# A nanobody against a helical face of an ArsR family regulator

A lysine on one helix of the target lies between two glutamates of the starting nanobody, with hydrophobic side chains gathered along its stem. The target is an ArsR family transcriptional regulator from Ferrovibrio. All structures here are computed, as is every verdict on whether binding rises, falls or holds.

Target sequence: MSSFDQTIAEHRRLAILRVLTKAPGHSANCSLLTDATNHLGVAGTRDQVRGDMRWLSDQGLVTLEELRHLLVARITQAGVDVAGGLSRRDGVKKPSPADSL

Starting nanobody: EVQLVESGGGLVQPGGSLRLSCTASGMVFRVLEMGWYRQAPGNQRELAATITLFGYTTYADSVKGRFTISRDKNTVYLQMNSLKPEDTAVYYCHLEKLERVDLVVNYWGQGTQVTVSS

This is the structural model for those sequences.
Amino acid sequence: MSSFDQTIAEHRRLAILRVLTKAPGHSANCSLLTDATNHLGVAGTRDQVRGDMRWLSDQGLVTLEELRHLLVARITQAGVDVAGGLSRRDGVKKPSPADSL
Amino acid sequence: EVQLVESGGGLVQPGGSLRLSCTASGMVFRVLEMGWYRQAPGNQRELAATITLFGYTTYADSVKGRFTISRDKNTVYLQMNSLKPEDTAVYYCHLEKLERVDLVVNYWGQGTQVTVSS
Repeated sequence: MSSFDQTIAEHRRLAILRVLTKAPGHSANCSLLTDATNHLGVAGTRDQVRGDMRWLSDQGLVTLEELRHLLVARITQAGVDVAGGLSRRDGVKKPSPADSL
Repeated sequence: EVQLVESGGGLVQPGGSLRLSCTASGMVFRVLEMGWYRQAPGNQRELAATITLFGYTTYADSVKGRFTISRDKNTVYLQMNSLKPEDTAVYYCHLEKLERVDLVVNYWGQGTQVTVSS
């Protein structure tokens, strides 16, 4: 895997976590996540997004469920903390903190 | 850079209605969420309503059933019905976006005064 490909994957994993925090029930299927992350400017195929979802699950940052042939992720509190920059995980791009709300 | 311009505030009697609008201009892309926050004198700014990139809406308990947020392109609206004196506040438009893939930024409008006469 090239350094550029690894960098894109790290950004895509952060984008997935962020999208999940904005979704109802903090969950979304792989098709929706692919559309949302590409809309936010982070390139990825459905297969790449599915791979990142499994990787994030292995790290405890999401939980996974297969529903009607779609992979569904739900963000965990650990995933929320990583997405917000409260903790760090190698393989997820380090976020810049959002301005206070 | 994004600029937010609010309108629609004013003085209204209890039970009345107002429709706030906020138009975003400039580099308006990669928007994660837009919304309305309000601040009454002596209080902290609090969430009133938000709408995410999914169209998912969230409301403060104090306004549920009375306020409706909607979005059309770069404009977000807050329909406020059955207004009460406790709704008196400055209402601020808010926009959250990705400036870069790793950087979330927040933009705020100047605020529009809503006054509900007792």

Numbering runs sequentially along each chain, without an antibody numbering scheme. The lysine is target K22. The binder's CDR1 and CDR2 cover it and nearby target L40, while CDR3 reaches target H11, R18 and the C-terminal tail. Each mutant is built on the best design so far and compared with it.

## The surface around target K22 and L40

L32F with L53D is predicted to be a strongly affinity-reducing change. The binder's leucines at 32 and 53 rest against target L40 and K22, respectively, but the mutant cannot be placed reliably. A bulky ring may crowd the first spot, and aspartate offers little hydrophobic surface at the second.

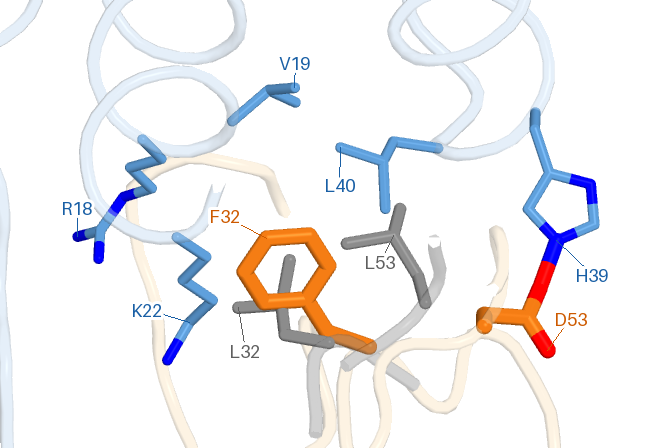
L32F and L53D near target K22 and L40, with old side chains gray, new ones orange and target residues blue. The close-ups each come from a single predicted structure, whose polar contacts are dashed; only those that persist from model to model count as bonds in the text.

The computed effect of L32W with E33D on binding is very detrimental. No dependable complex emerges. Tryptophan adds still more bulk beside target L40, while shortening binder E33 by one carbon may pull its charge away from its salt bridge with target K22.

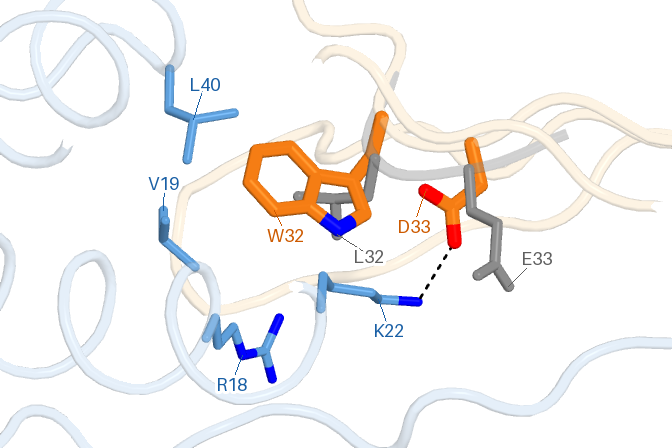
L32W and E33D with target R18, K22 and L40.

The R30E, Y56L mutant looks, in the model, like a far worse binder. Originally, binder R30 lies against target L40 and hydrogen-bonds to its backbone, and binder Y56 covers target P24. The new arrangement is uncertain, but glutamate cannot donate that bond and leucine has no ring to lay against proline.

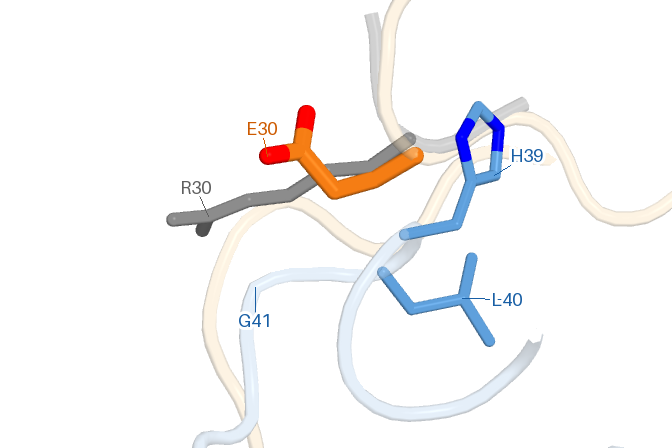
R30E beside target H39, L40 and G41.

The E96D, V101I mutant shows greatly reduced predicted binding. Binder E96 supplies the other salt bridge to target K22, and binder V101 nestles against target H11 and V42. With no trustworthy pose, lost reach at 96 and crowding at 101 both remain possible causes.

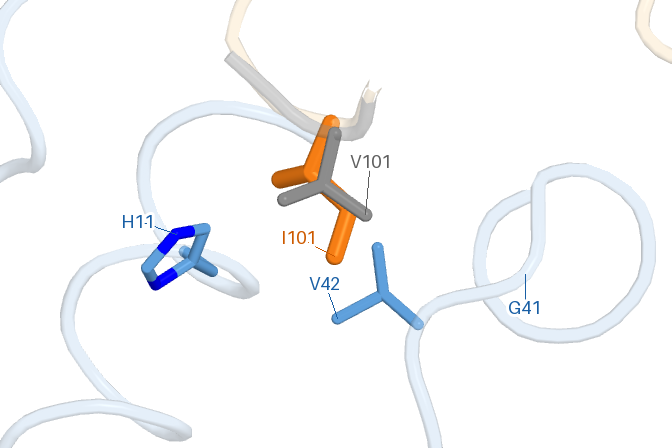
V101I beside target H11, G41 and V42.

T52S with Y56H is expected to raise affinity. Serine keeps threonine's contact with target K22 and its hydrogen bond to that residue's backbone, so the methyl group seems dispensable. Histidine still covers target P24 and also meets A23, perhaps because a smaller ring sits closer to this loop. Both mutations are carried forward.

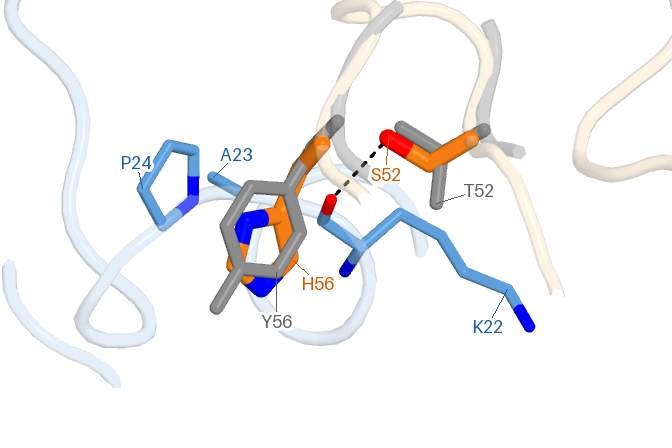
T52S and Y56H with target K22, A23 and P24.

E33D with S52Q is modelled as a sharply affinity-reducing change, and its position on the target is unresolved. Aspartate again shortens a salt-bridging partner of target K22, while glutamine may be too long to replace serine's bond to the lysine's backbone.

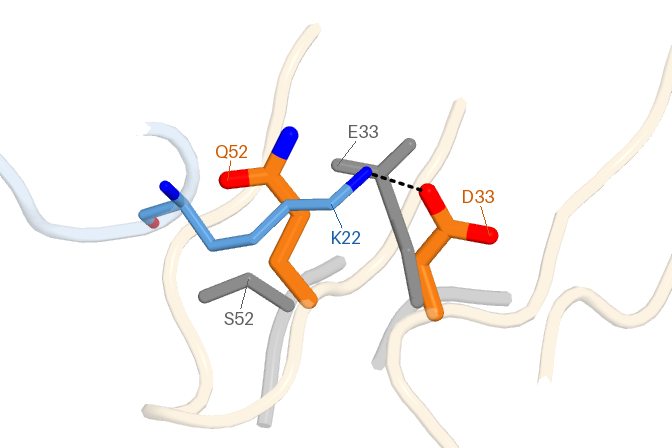
E33D and S52Q around target K22.

## CDR3 and the target's tail

The predicted effect of D102Y with L103I is strongly detrimental. Binder D102 touches target K93 and hydrogen-bonds to R18 through its backbone and to S96 through both backbone and side chain. Tyrosine touches target H11 and K93 but makes none of these bonds. Isoleucine only grazes target S96, where leucine sat firmly, and binder N106 loses its bond to the backbone of target D99. The loop's hold on the tail appears to loosen.

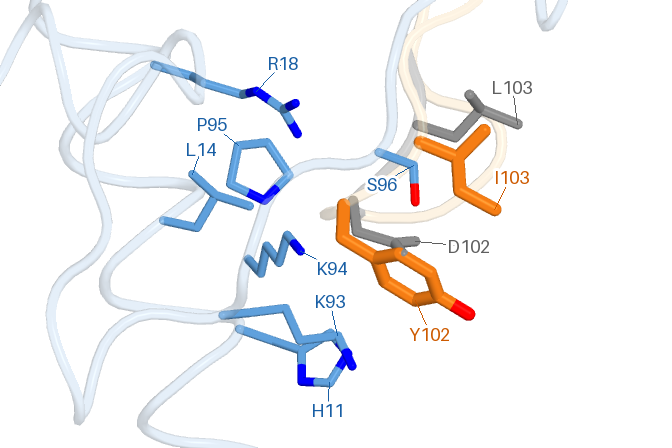
D102Y and L103I with target H11, R18, K93 and S96.

The S52N, D102Y mutant looks like a much weaker binder in the prediction. Asparagine preserves the bond to target K22's backbone but loses serine's close fit against that residue. Tyrosine this time keeps the backbone pairing with target S96, though the side-chain bond and the bond to R18 disappear. Either site could be responsible.

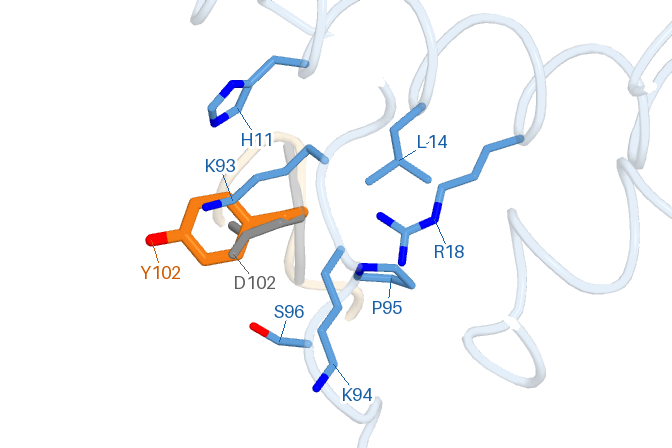
D102Y near target R18, K93 and S96.

The H56Y, D102Y mutant shows far poorer computed binding, with no settled pose. It restores the larger ring beside target P24 and again removes an acid near target R18 and K93. The repeated losses make tyrosine at 102 suspect, although it never appears alone.

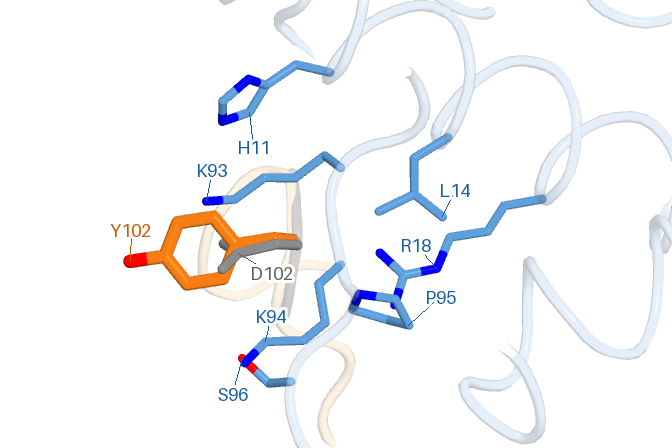
D102Y among target H11, R18, K93 and S96.

R30Q with R100Q is expected to lower affinity greatly. In the best design so far, these arginines hydrogen-bond to the backbone of target L40 and to target S96, respectively. Glutamine can donate hydrogen bonds too, but is shorter and uncharged. The modelled complex is too uncertain to show which difference matters.

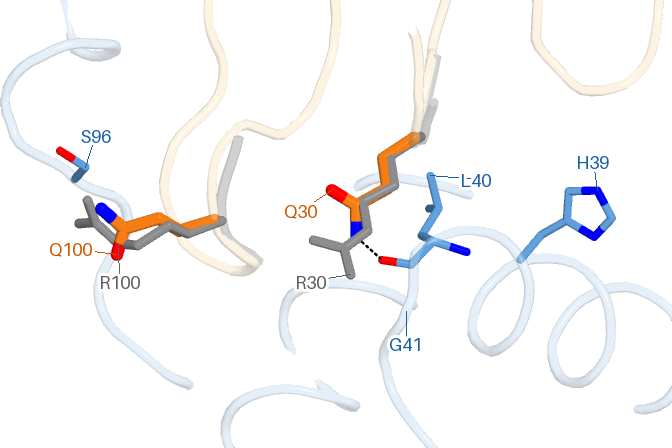
R30Q and R100Q with target L40, G41 and S96.

R100S with D102N is predicted to be a heavily affinity-reducing change. The new serine has no lasting contact with the target, so arginine's bond to target S96 is gone. Asparagine bonds well to that same residue but loses the backbone link to target R18, and the binder's contacts around target L101 shift. Hydrogen bonding alone may not replace the two charges removed.

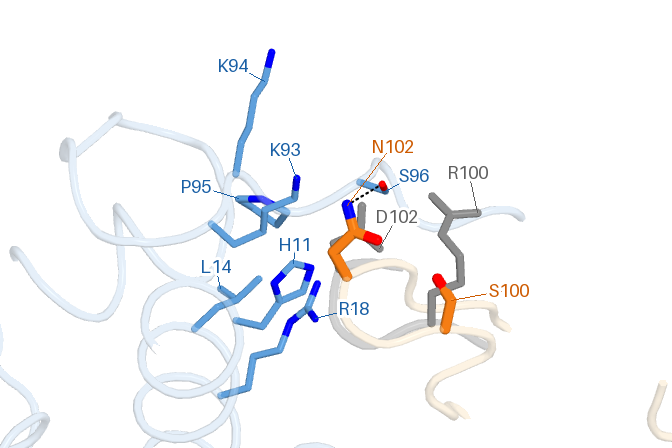
R100S and D102N with target R18, K93 and S96.

## The helices from target H11 to L40

The modelled effect of F54W with D102E is favorable. Binder F54 occupies a hydrophobic patch formed by target V19, K22, A23, L32 and A36. Tryptophan extends this coverage to target P24, A28 and L33 and hydrogen-bonds to the backbone of V19. Glutamate keeps the negative charge and backbone bonds at 102, though not the side-chain bond to target S96. The broader coverage may outweigh this and other contacts lost along the tail. Both mutations are kept.

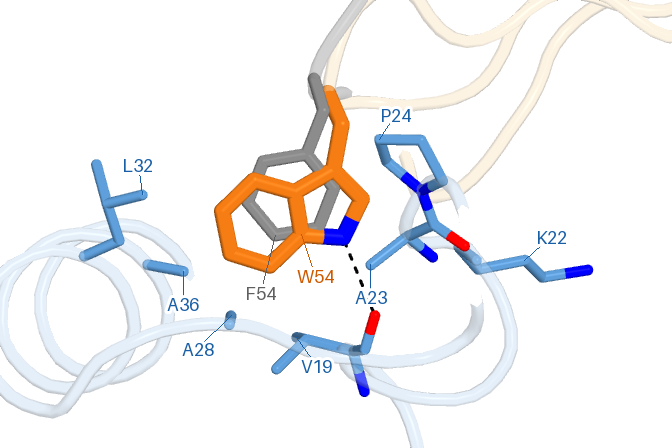
F54W among target V19, K22, A23, P24, L32 and A36.

The L53H, E96R mutant looks like a far worse binder by computation, and no convincing complex forms. Histidine puts a polar ring where leucine lay along target K22. Arginine replaces that lysine's salt-bridge partner with a like charge, making repulsion a plausible cause.

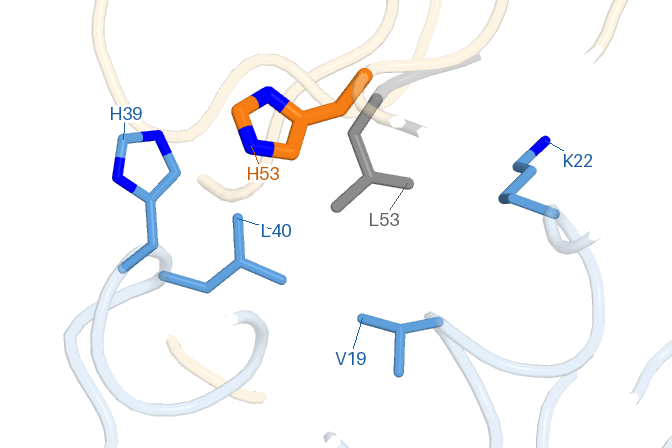
L53H overlaid on the earlier design's pose, near target K22 and L40.

The V31A, L98I mutant shows much weaker predicted binding. Binder V31 only brushes target L40, whereas binder L98 leans on both R18 and L40. The mutant's placement is unreliable, so contacts cannot explain the loss. Alanine may support CDR1 less well, or isoleucine's branching near the backbone may fit poorly.

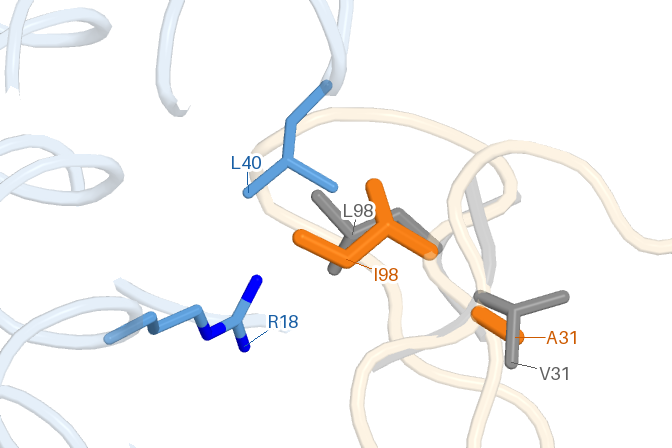
V31A and L98I with target R18 and L40.

W54F with L98Y is expected to increase affinity. Phenylalanine returns to its smaller patch, surrendering tryptophan's extra contacts. Tyrosine keeps leucine's contacts with target R18 and L40, reaches V42 and hydrogen-bonds to R18, which suggests that a ring with a polar tip suits this spot.

Neighbors adjust too. The backbones of binder V101 and E102 release target R18, and V101 bonds to target H11 instead. Binder R30 loses its bond to target L40 but touches G41, while binder L53 gains contact with target L40. Both mutations are carried forward.

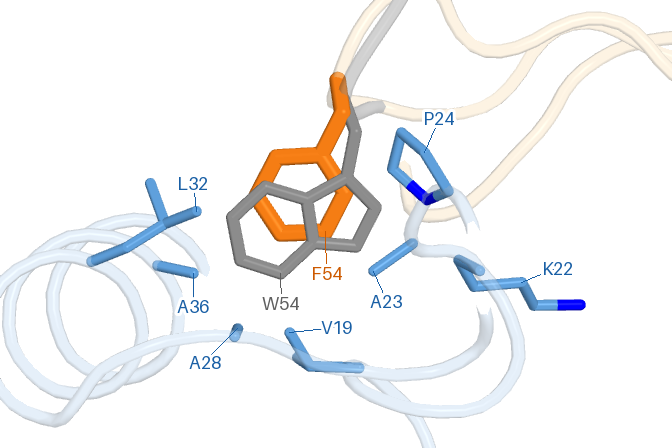
W54F among target V19, K22, A23, L32 and A36.

V101S with L103I is predicted to be an affinity-reducing change. Serine gives up valine's snug fit against target H11 and V42 and the backbone bond to H11, only skimming G41 and V42. Isoleucine loses leucine's already faint touch on target S96. The missing hydrophobic contact at 101 seems the likelier cause.

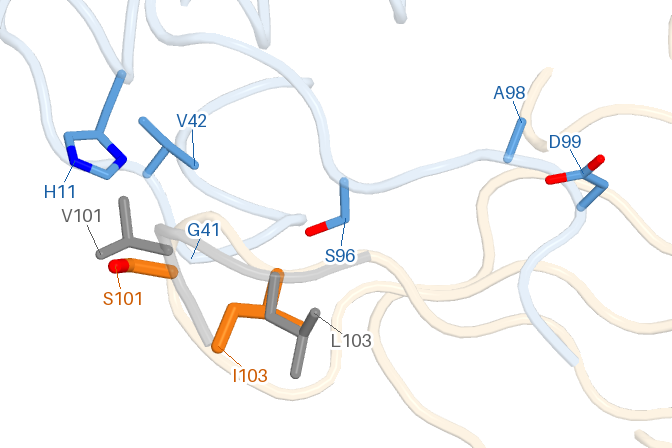
V101S and L103I with target H11, G41, V42 and S96.

## What the target wants from a binder

The best design overall carries T52S, Y56H, L98Y and D102E, with F54 restored. It is predicted to bind far better than the starting nanobody, through a confidently modelled interface.

Final nanobody: EVQLVESGGGLVQPGGSLRLSCTASGMVFRVLEMGWYRQAPGNQRELAATISLFGHTTYADSVKGRFTISRDKNTVYLQMNSLKPEDTAVYYCHLEKYERVELVVNYWGQGTQVTVSS

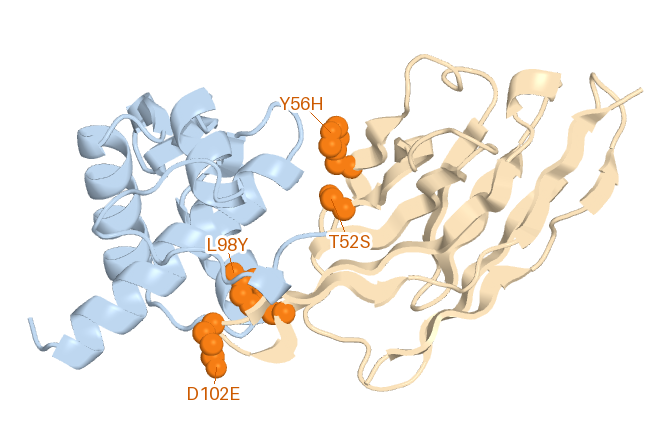
The final complex, with the target pale blue, the binder pale orange and side chains that differ from the start as orange spheres.

Because mutations come in pairs, each positional preference is an inference. Around target K22, the predictions favor full-length glutamates at binder positions 33 and 96, a small hydroxyl side chain at 52 and leucine at 53. They favor an aromatic ring at 54 for the hydrophobic patch, and histidine at 56 against target A23 and P24.

Near target L40, they favor retaining binder R30 and L32. In CDR3, they favor tyrosine at 98 against target R18, valine at 101 against target H11 and V42, arginine at 100 and an acid at 102.

They disfavor shortening or reversing the acids around target K22, enlarging binder positions 32 or 52, making 53 or 101 polar, and placing tyrosine at 102 or isoleucine at 103.